An exposed tryptophan flanked by charged side chains poses a double problem for a binder, which must cover a broad, greasy ring while supplying partners for the polar groups that it screens from water. Such a site lay on the chi subunit of DNA polymerase III from Gammaproteobacteria, and a 74-residue minibinder addressed it with two helices. The structures and outcomes described here were all computed, with no affinity measurement to support them.

Target: MTRVDFYVVAAHGRGNRHVLACRVADKARRTGHRVVIHTPSPEEARHMDRLLWTFQDQSFVPHGLLGEADPACNPILIGDASQAIEEHDVLINLAMEVPTFFSRFQRLAECVDNEQAVREASRQRYRFYRDRGYPLEMHEIA

Starting binder: MKLNGRKLTPKELKEEREKEKQLDKLHKQLHEVWRRLYYSPGGPEGASEEDKREFKRLLREMHKLKREMIRIFR

Folding the sequences together gives this model.
């Protein structure tokens, strides 16, 4: 049963969910996991693709776009994760809605910052997972 | 630096598009060099010193360009 983890920026924190997703993806990769970052649009996928090269000074995080990058050398893939039928490890959700295909993955990470629309949508997704009995944890990020 | 979703001027929009083209070029070069490192005999550690240096150079250029864009538009 998919384990769900919410990574939530603290009430007074200035972080954003895109940078948070980069950190979650990199940590998962460094610990031996494969990652798919689900984005709601091709534009957001390209933003994440560029951000993963630059979100930290001197960071090196092998990644690429779903359908373009070689998955053998890029354990982090970005795009419409419904199309990632051969990936089953870690899903990071950046869309506002529950990714209906999330149960194909062993883990789902929800990244939430303090933007009002993001917080509201995240509460609806949290209730969705809770009401269905998925293993669920909250992580507050400073 | 705080932004309230301000609109960019025509000059700023042109500069943004030029920087985006530079990022796209660097991004493609980084992926290509990374693939060469990955498929080198013995993996990335076994890659030529020339390819390793090129990858580090491109990564530094990417970080520099990102900082320039943040300073200009943020």

The binder's H27, L30 and H31, on its first helix, and F55 and M62, on its second, surrounded target W53. To one side, binder acids met target R50; to the other, binder aromatics lay against target loops. Each mutant was made from and compared with the reference, the best design up to that point, initially the starting binder.

The first mutant was E20Y/R35H/H63Y. In the binder's first helix, E20 had formed a salt bridge with target R50, and R35 had grazed target D70. In the second, H63 had hydrogen-bonded to the backbone of target W53 and rested against T54 and Q58. The mutant ranked lower, and its placement was too uncertain to assign contacts. Losing a charge pair and a backbone bond could both have mattered.

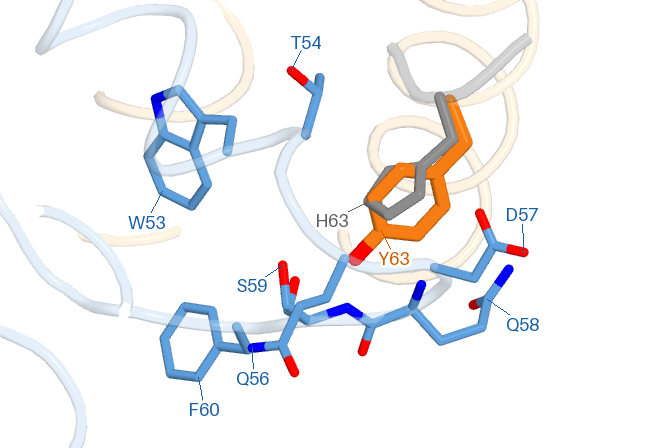
H63Y laid onto the reference pose near target W53, T54 and Q58, with the old side chain gray, the new one orange and target residues blue. Here and below, any dashes link polar atoms that lie close in one sampled model; only those that persist from model to model count as bonds in the text.

D24T/L30D/K66M altered a second salt bridge to target R50, made by D24, along with the contacts of L30 with target W53 and K66 with target T54. It scored far below the reference and had no reliable pose. A carboxylate pressed against the tryptophan would be costly to strip of water, though the three swaps could not be judged separately.

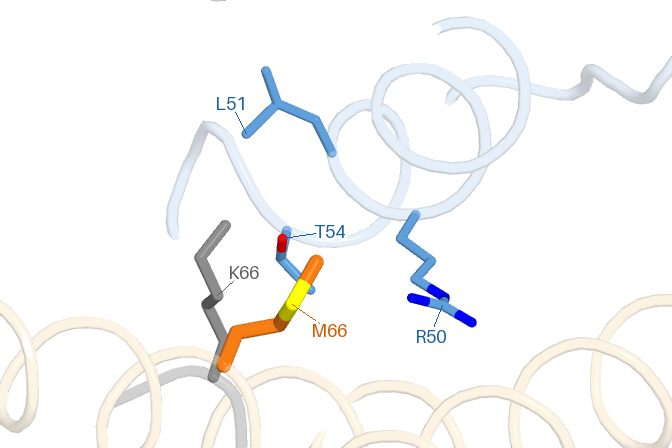
K66M superimposed on the reference pose, beside target R50, L51 and T54.

E20D shortened the binder acid paired with target R50 by one methylene. The ranking was essentially unchanged, and the swap was not kept. D20 preserved the salt bridge, while binder K66 gained a hydrogen bond to the backbone of target T54. The long, flexible arginine could apparently accommodate either acid.

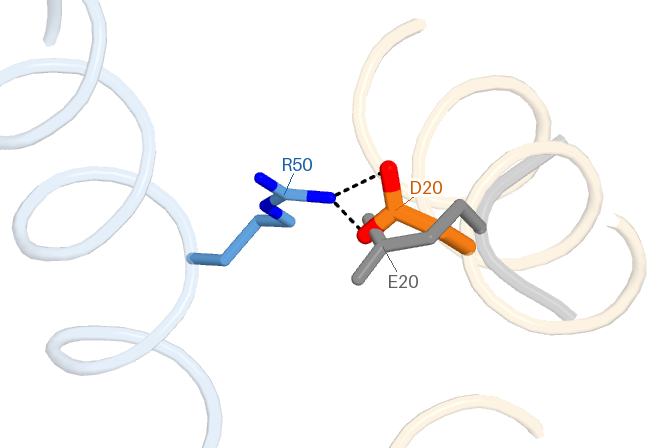
E20D next to target R50.

In D24R/Y39S/R67H, the swaps fell on the binder's D24, a partner of target R50; Y39, which lay against target D70 and hydrogen-bonded to it; and R67, which had no consistent contact. The mutant was predicted to impair binding severely, and no dependable arrangement emerged. Plausibly, R24 repelled the target arginine, while serine was too short to stand in for tyrosine.

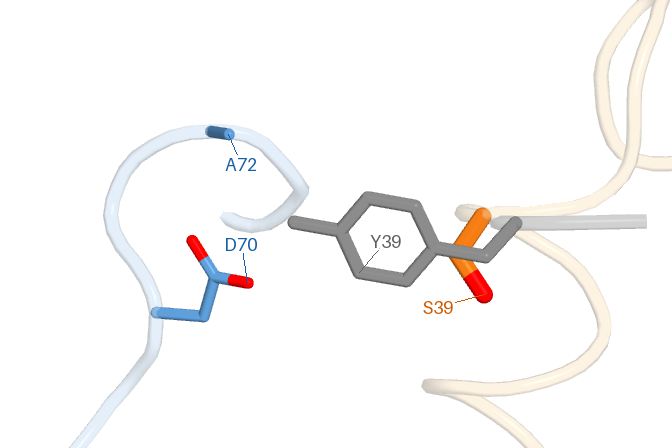
Y39S overlaid on the reference pose, with target D70 and A72.

Y38K replaced a first-helix tyrosine that covered target A72 and C73 and hydrogen-bonded to the A72 backbone. This mutant ranked far lower, with no trustworthy pose. Lysine can donate hydrogen bonds, but its flexible, charged chain probably could not reproduce a flat ring that both covered the loop and held a hydroxyl in place.

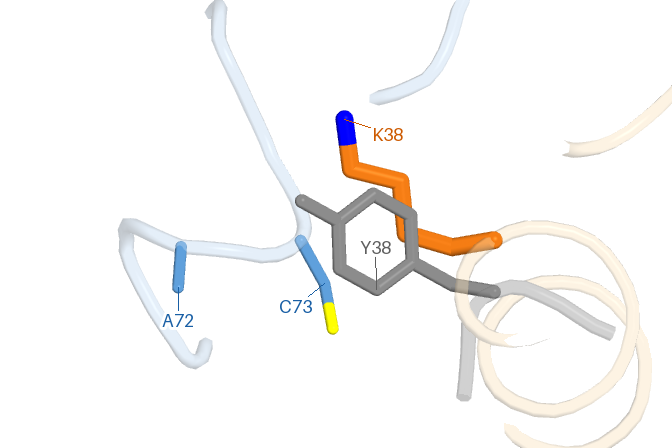
Y38K beside target A72 and C73.

H31I exchanged a binder imidazole lying against target W53 for a branched hydrocarbon. The result was expected to be a weaker binder, and its contacts could not be established. Greater hydrophobicity was evidently not enough; the position may have needed the flat shape or the polar nitrogens of histidine.

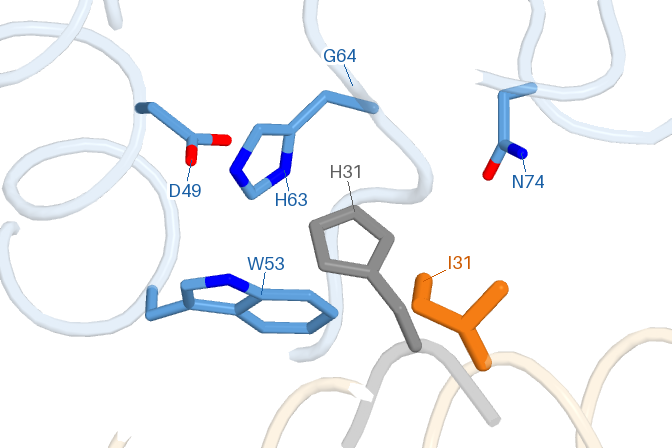
H31I among target D49, W53, H63, G64 and N74.

F55Y added a hydroxyl to the second-helix ring nestled against target W53 and F60. The mutant scored far below the reference and could not be placed with confidence. The two target aromatics may have left neither room nor a hydrogen-bonding partner for the extra oxygen.

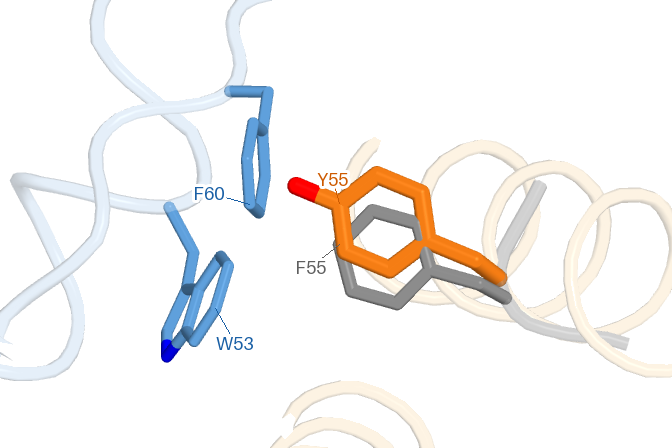
F55Y laid onto the reference pose against target W53 and F60.

E20D/H63R/K66F combined the shorter acid opposite target R50 with two second-helix swaps. Binder H63 had touched target T54, Q58 and the W53 backbone, and K66 had leaned on target T54. The mutant ranked higher and became the reference. D20 now paired with both target R46 and R50, and its backbone also bonded to R50. R63 hydrogen-bonded to the backbone of target W53, Q56 and S59, while F66 spread over target R50, L51 and T54. Binder D24 also gained target R46, although M62 lost touch with target T54. Arginine's several donors suit backbone carbonyls, and phenylalanine suits a patch of aliphatic carbon. Since E20D alone had been neutral, the second-helix swaps probably contributed, in unknown shares.

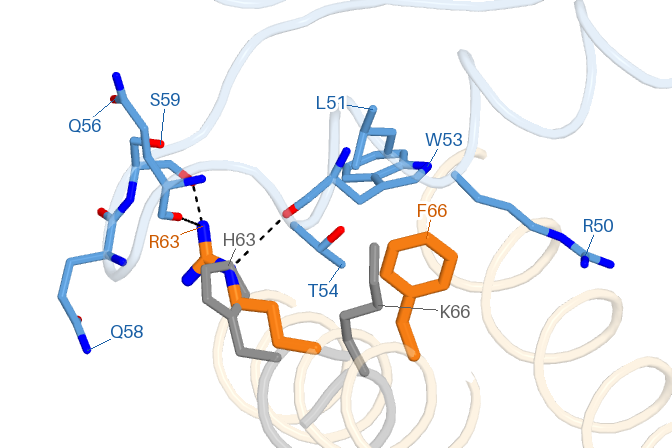
H63R and K66F along target R50, L51, W53, T54, Q56, Q58 and S59.

F55E put an acid in place of the binder ring that met target W53 and F60. A large loss of binding was predicted, and the pose was uncertain. Together with F55Y, this suggested that the aromatic cluster tolerated polar atoms poorly, whether charged or neutral.

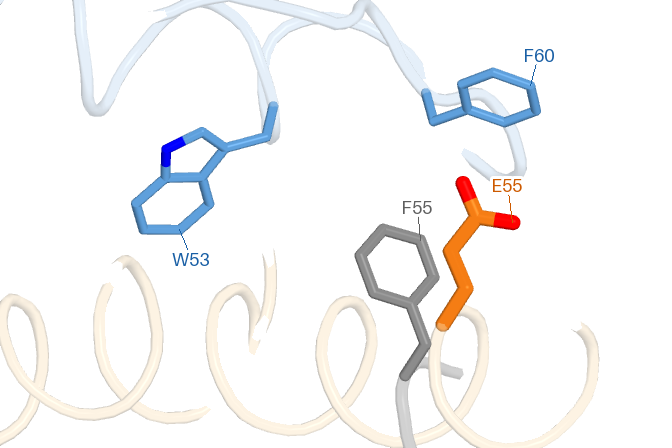
F55E facing target W53 and F60.

D20E/L23F/H27F changed three first-helix residues. D20 had paired with target R46 and R50, L23 had rested on target R50, and H27 had touched target W53 and hydrogen-bonded to D49. The mutant fell far down the ranking, without a credible pose. The added rings may have crowded the target helix, and F27 could offer the aspartate no hydrogen bond.

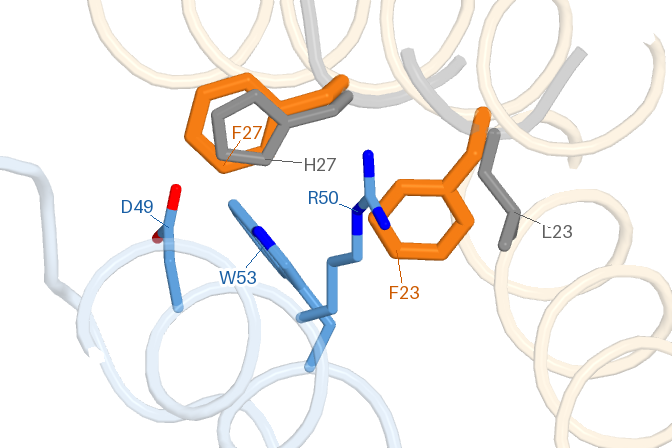
H27F and L23F opposite target D49, R50 and W53.

D20F/F55L/M62Q replaced the binder's D20, partner of target R46 and R50, and two residues bordering target W53, F55 and M62. It was expected to be a much weaker binder, and no contacts could be assigned. Salt bridges were forfeited while the tryptophan's cover became smaller and more polar, and any of these changes might have sufficed.

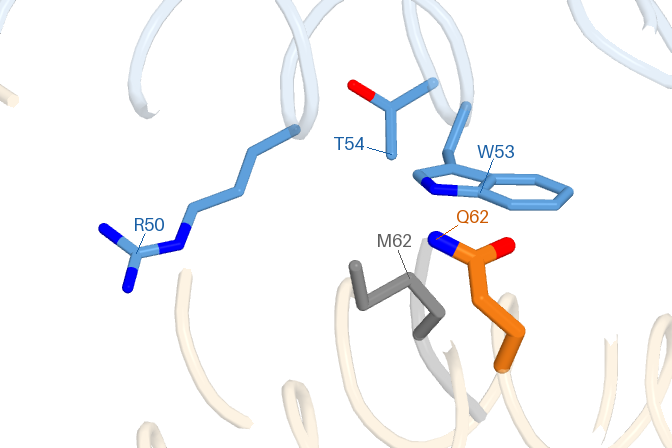
M62Q near target R50, W53 and T54.

The next mutant, D20E/L30R/F55Y, lengthened the acid facing target R46 and R50 and changed two binder contacts with target W53, L30 and F55. It scored far below the reference, with its position unresolved. F55Y had been very unfavorable alone and might account for this result, leaving the effect of R30 unknown.

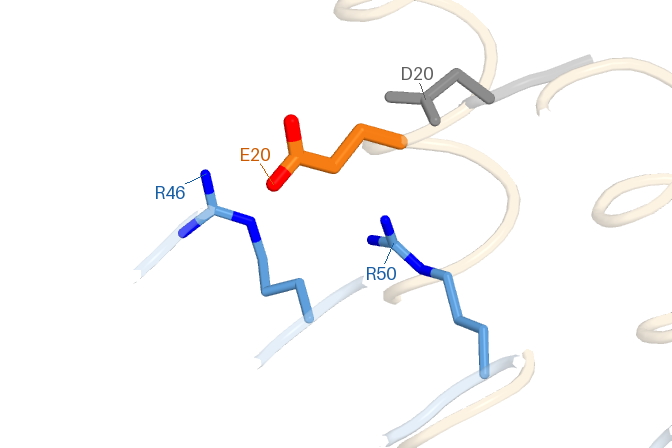
D20E with target R46 and R50.

D20E/R35E/F66K restored two starting residues and reversed a charge. Binder D20 had engaged the two target arginines, R35 had by now formed a salt bridge with target D70, and F66 had covered target R50, L51 and T54. The mutant ranked far lower and gave no reliable pose. Repulsion between E35 and the target aspartate, compounded by loss of the ring at 66, was a reasonable explanation.

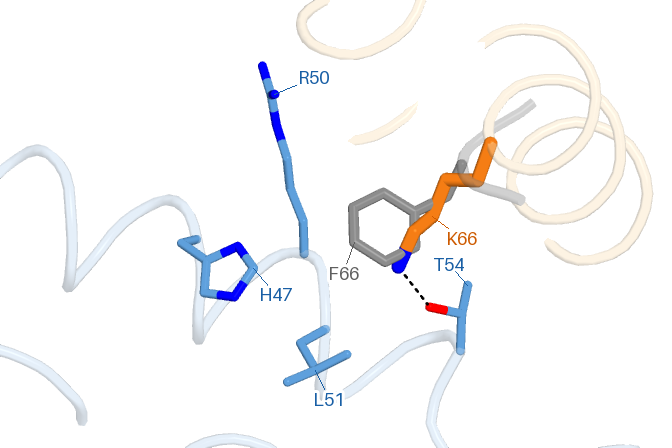
F66K beside target H47, R50, L51 and T54.

D24E/W34Y/R35N involved the binder's salt bridges from D24 to target R46 and R50 and from R35 to target D70. It also replaced W34, which lay on target F60, P62 and C73 and hydrogen-bonded to N74 and the C73 backbone. The swaps were predicted to impair binding greatly, and the placement was doubtful. Tyrosine probably could not match the indole's breadth and bonding geometry, although the other swaps might also have contributed.

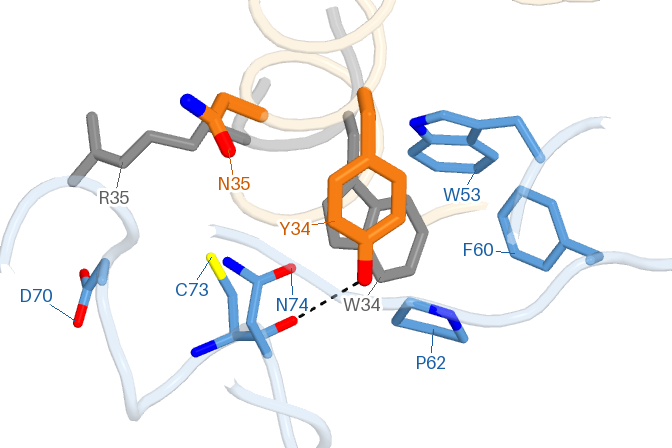
W34Y and R35N among target W53, F60, P62, D70, C73 and N74.

M69F changed a second-helix methionine that had no steady contact with the target. It scored above the reference and was carried forward. F69 only brushed target R50, while binder H27 stopped resting on target W53 and binder R63 lost its bond to that residue's backbone. These contacts did not explain the gain.

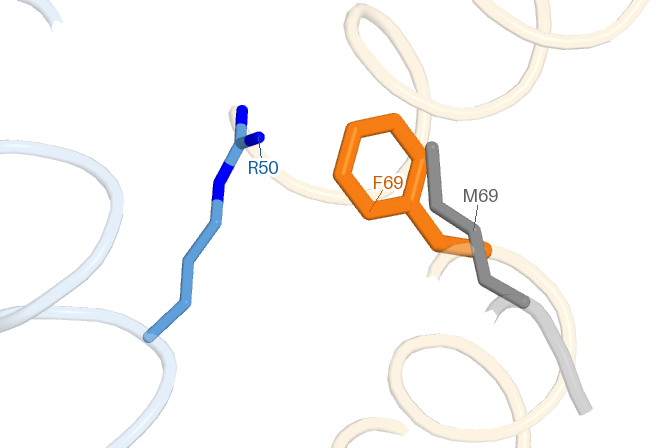
M69F near target R50.

M1R/D24N/L30Q replaced the binder's terminal methionine, which lay against target H18, E43, E44 and H47, together with D24, paired with target R50, and L30, in contact with target W53. The mutant ranked far lower, and no convincing pose was found. Whatever R1 might have gained from the nearby glutamates, neutralizing the acid and putting an amide beside the tryptophan were likely liabilities.

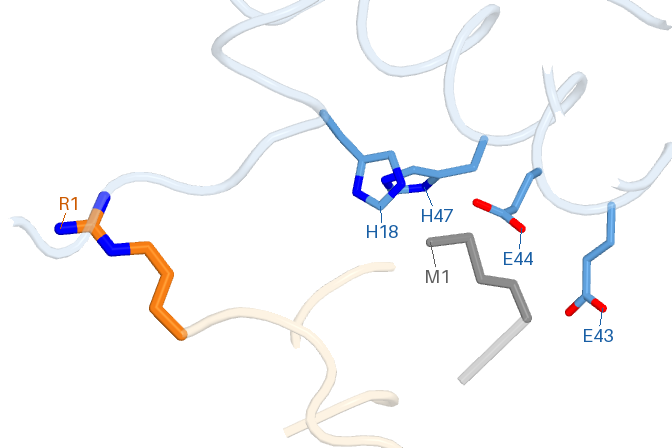
M1R superimposed on the reference pose, by target H18, E43, E44 and H47.

H27S shrank a first-helix residue whose remaining contact was a hydrogen bond to target D49. The swap was predicted to improve binding and was retained. S27 hydrogen-bonded to both target D49 and W53. Binder H31 also gained a bond to target D49 and a contact with the target's H63. A small hydroxyl may have satisfied the polar edge of the tryptophan site while letting the neighboring histidine settle closer.

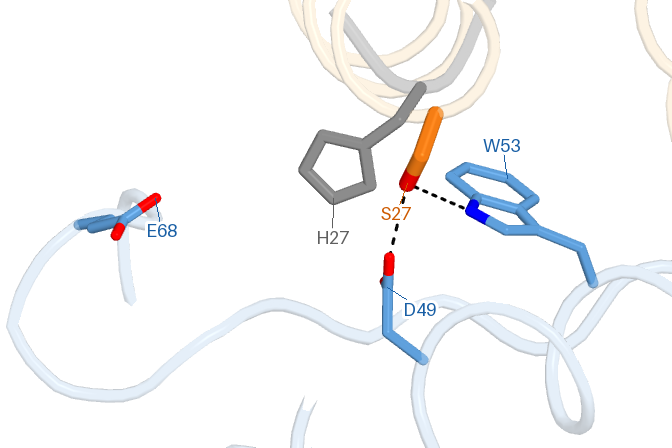
H27S with target D49, W53 and E68.

The best design overall was this mutant, carrying E20D/H27S/H63R/K66F/M69F. It ranked far above the starting binder, and its interface was modelled with confidence.

Final binder: MKLNGRKLTPKELKEEREKDKQLDKLSKQLHEVWRRLYYSPGGPEGASEEDKREFKRLLREMRKLFREFIRIFR

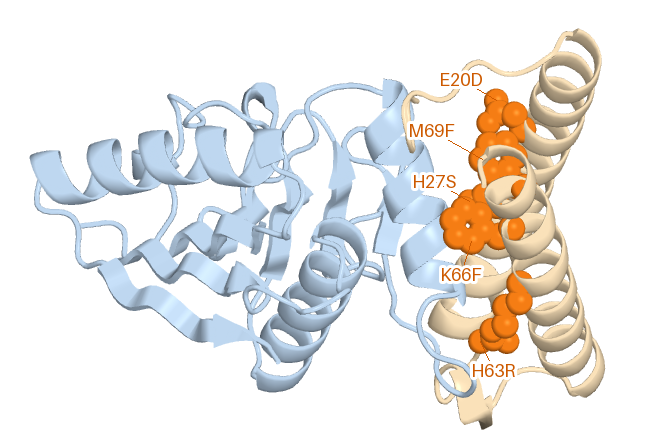
The final complex, with the target pale blue, the binder pale orange and side chains that differ from the start shown as orange spheres.

Taken together, the predictions favored a nonpolar cover for target W53, supplied by binder L30, F55, L59 and M62, with F55 also meeting target F60. At its edge they favored a small hydroxyl at binder position 27 and histidine at 31, both bonded to target D49. The target's loops were served by aromatics able to hydrogen-bond: binder W34 at target F60, P62, C73 and N74, Y38 at target A72, and Y39 at target D70. The preferred designs also set acids at binder positions 20 and 24 against target R46 and R50, arginine at 63 against the backbone around target Q56, and phenylalanine at 66 over target L51 and T54. Phenylalanine at 69 was favored for no evident reason.

The clearest things to avoid, each tested alone, were tyrosine or glutamate at binder position 55, lysine at 38 and, less severely, isoleucine at 31. Removing the acids, making position 30 polar, reversing the charge at 35 or replacing W34 also accompanied poorer predictions, but only in combinations, so those warnings were less certain.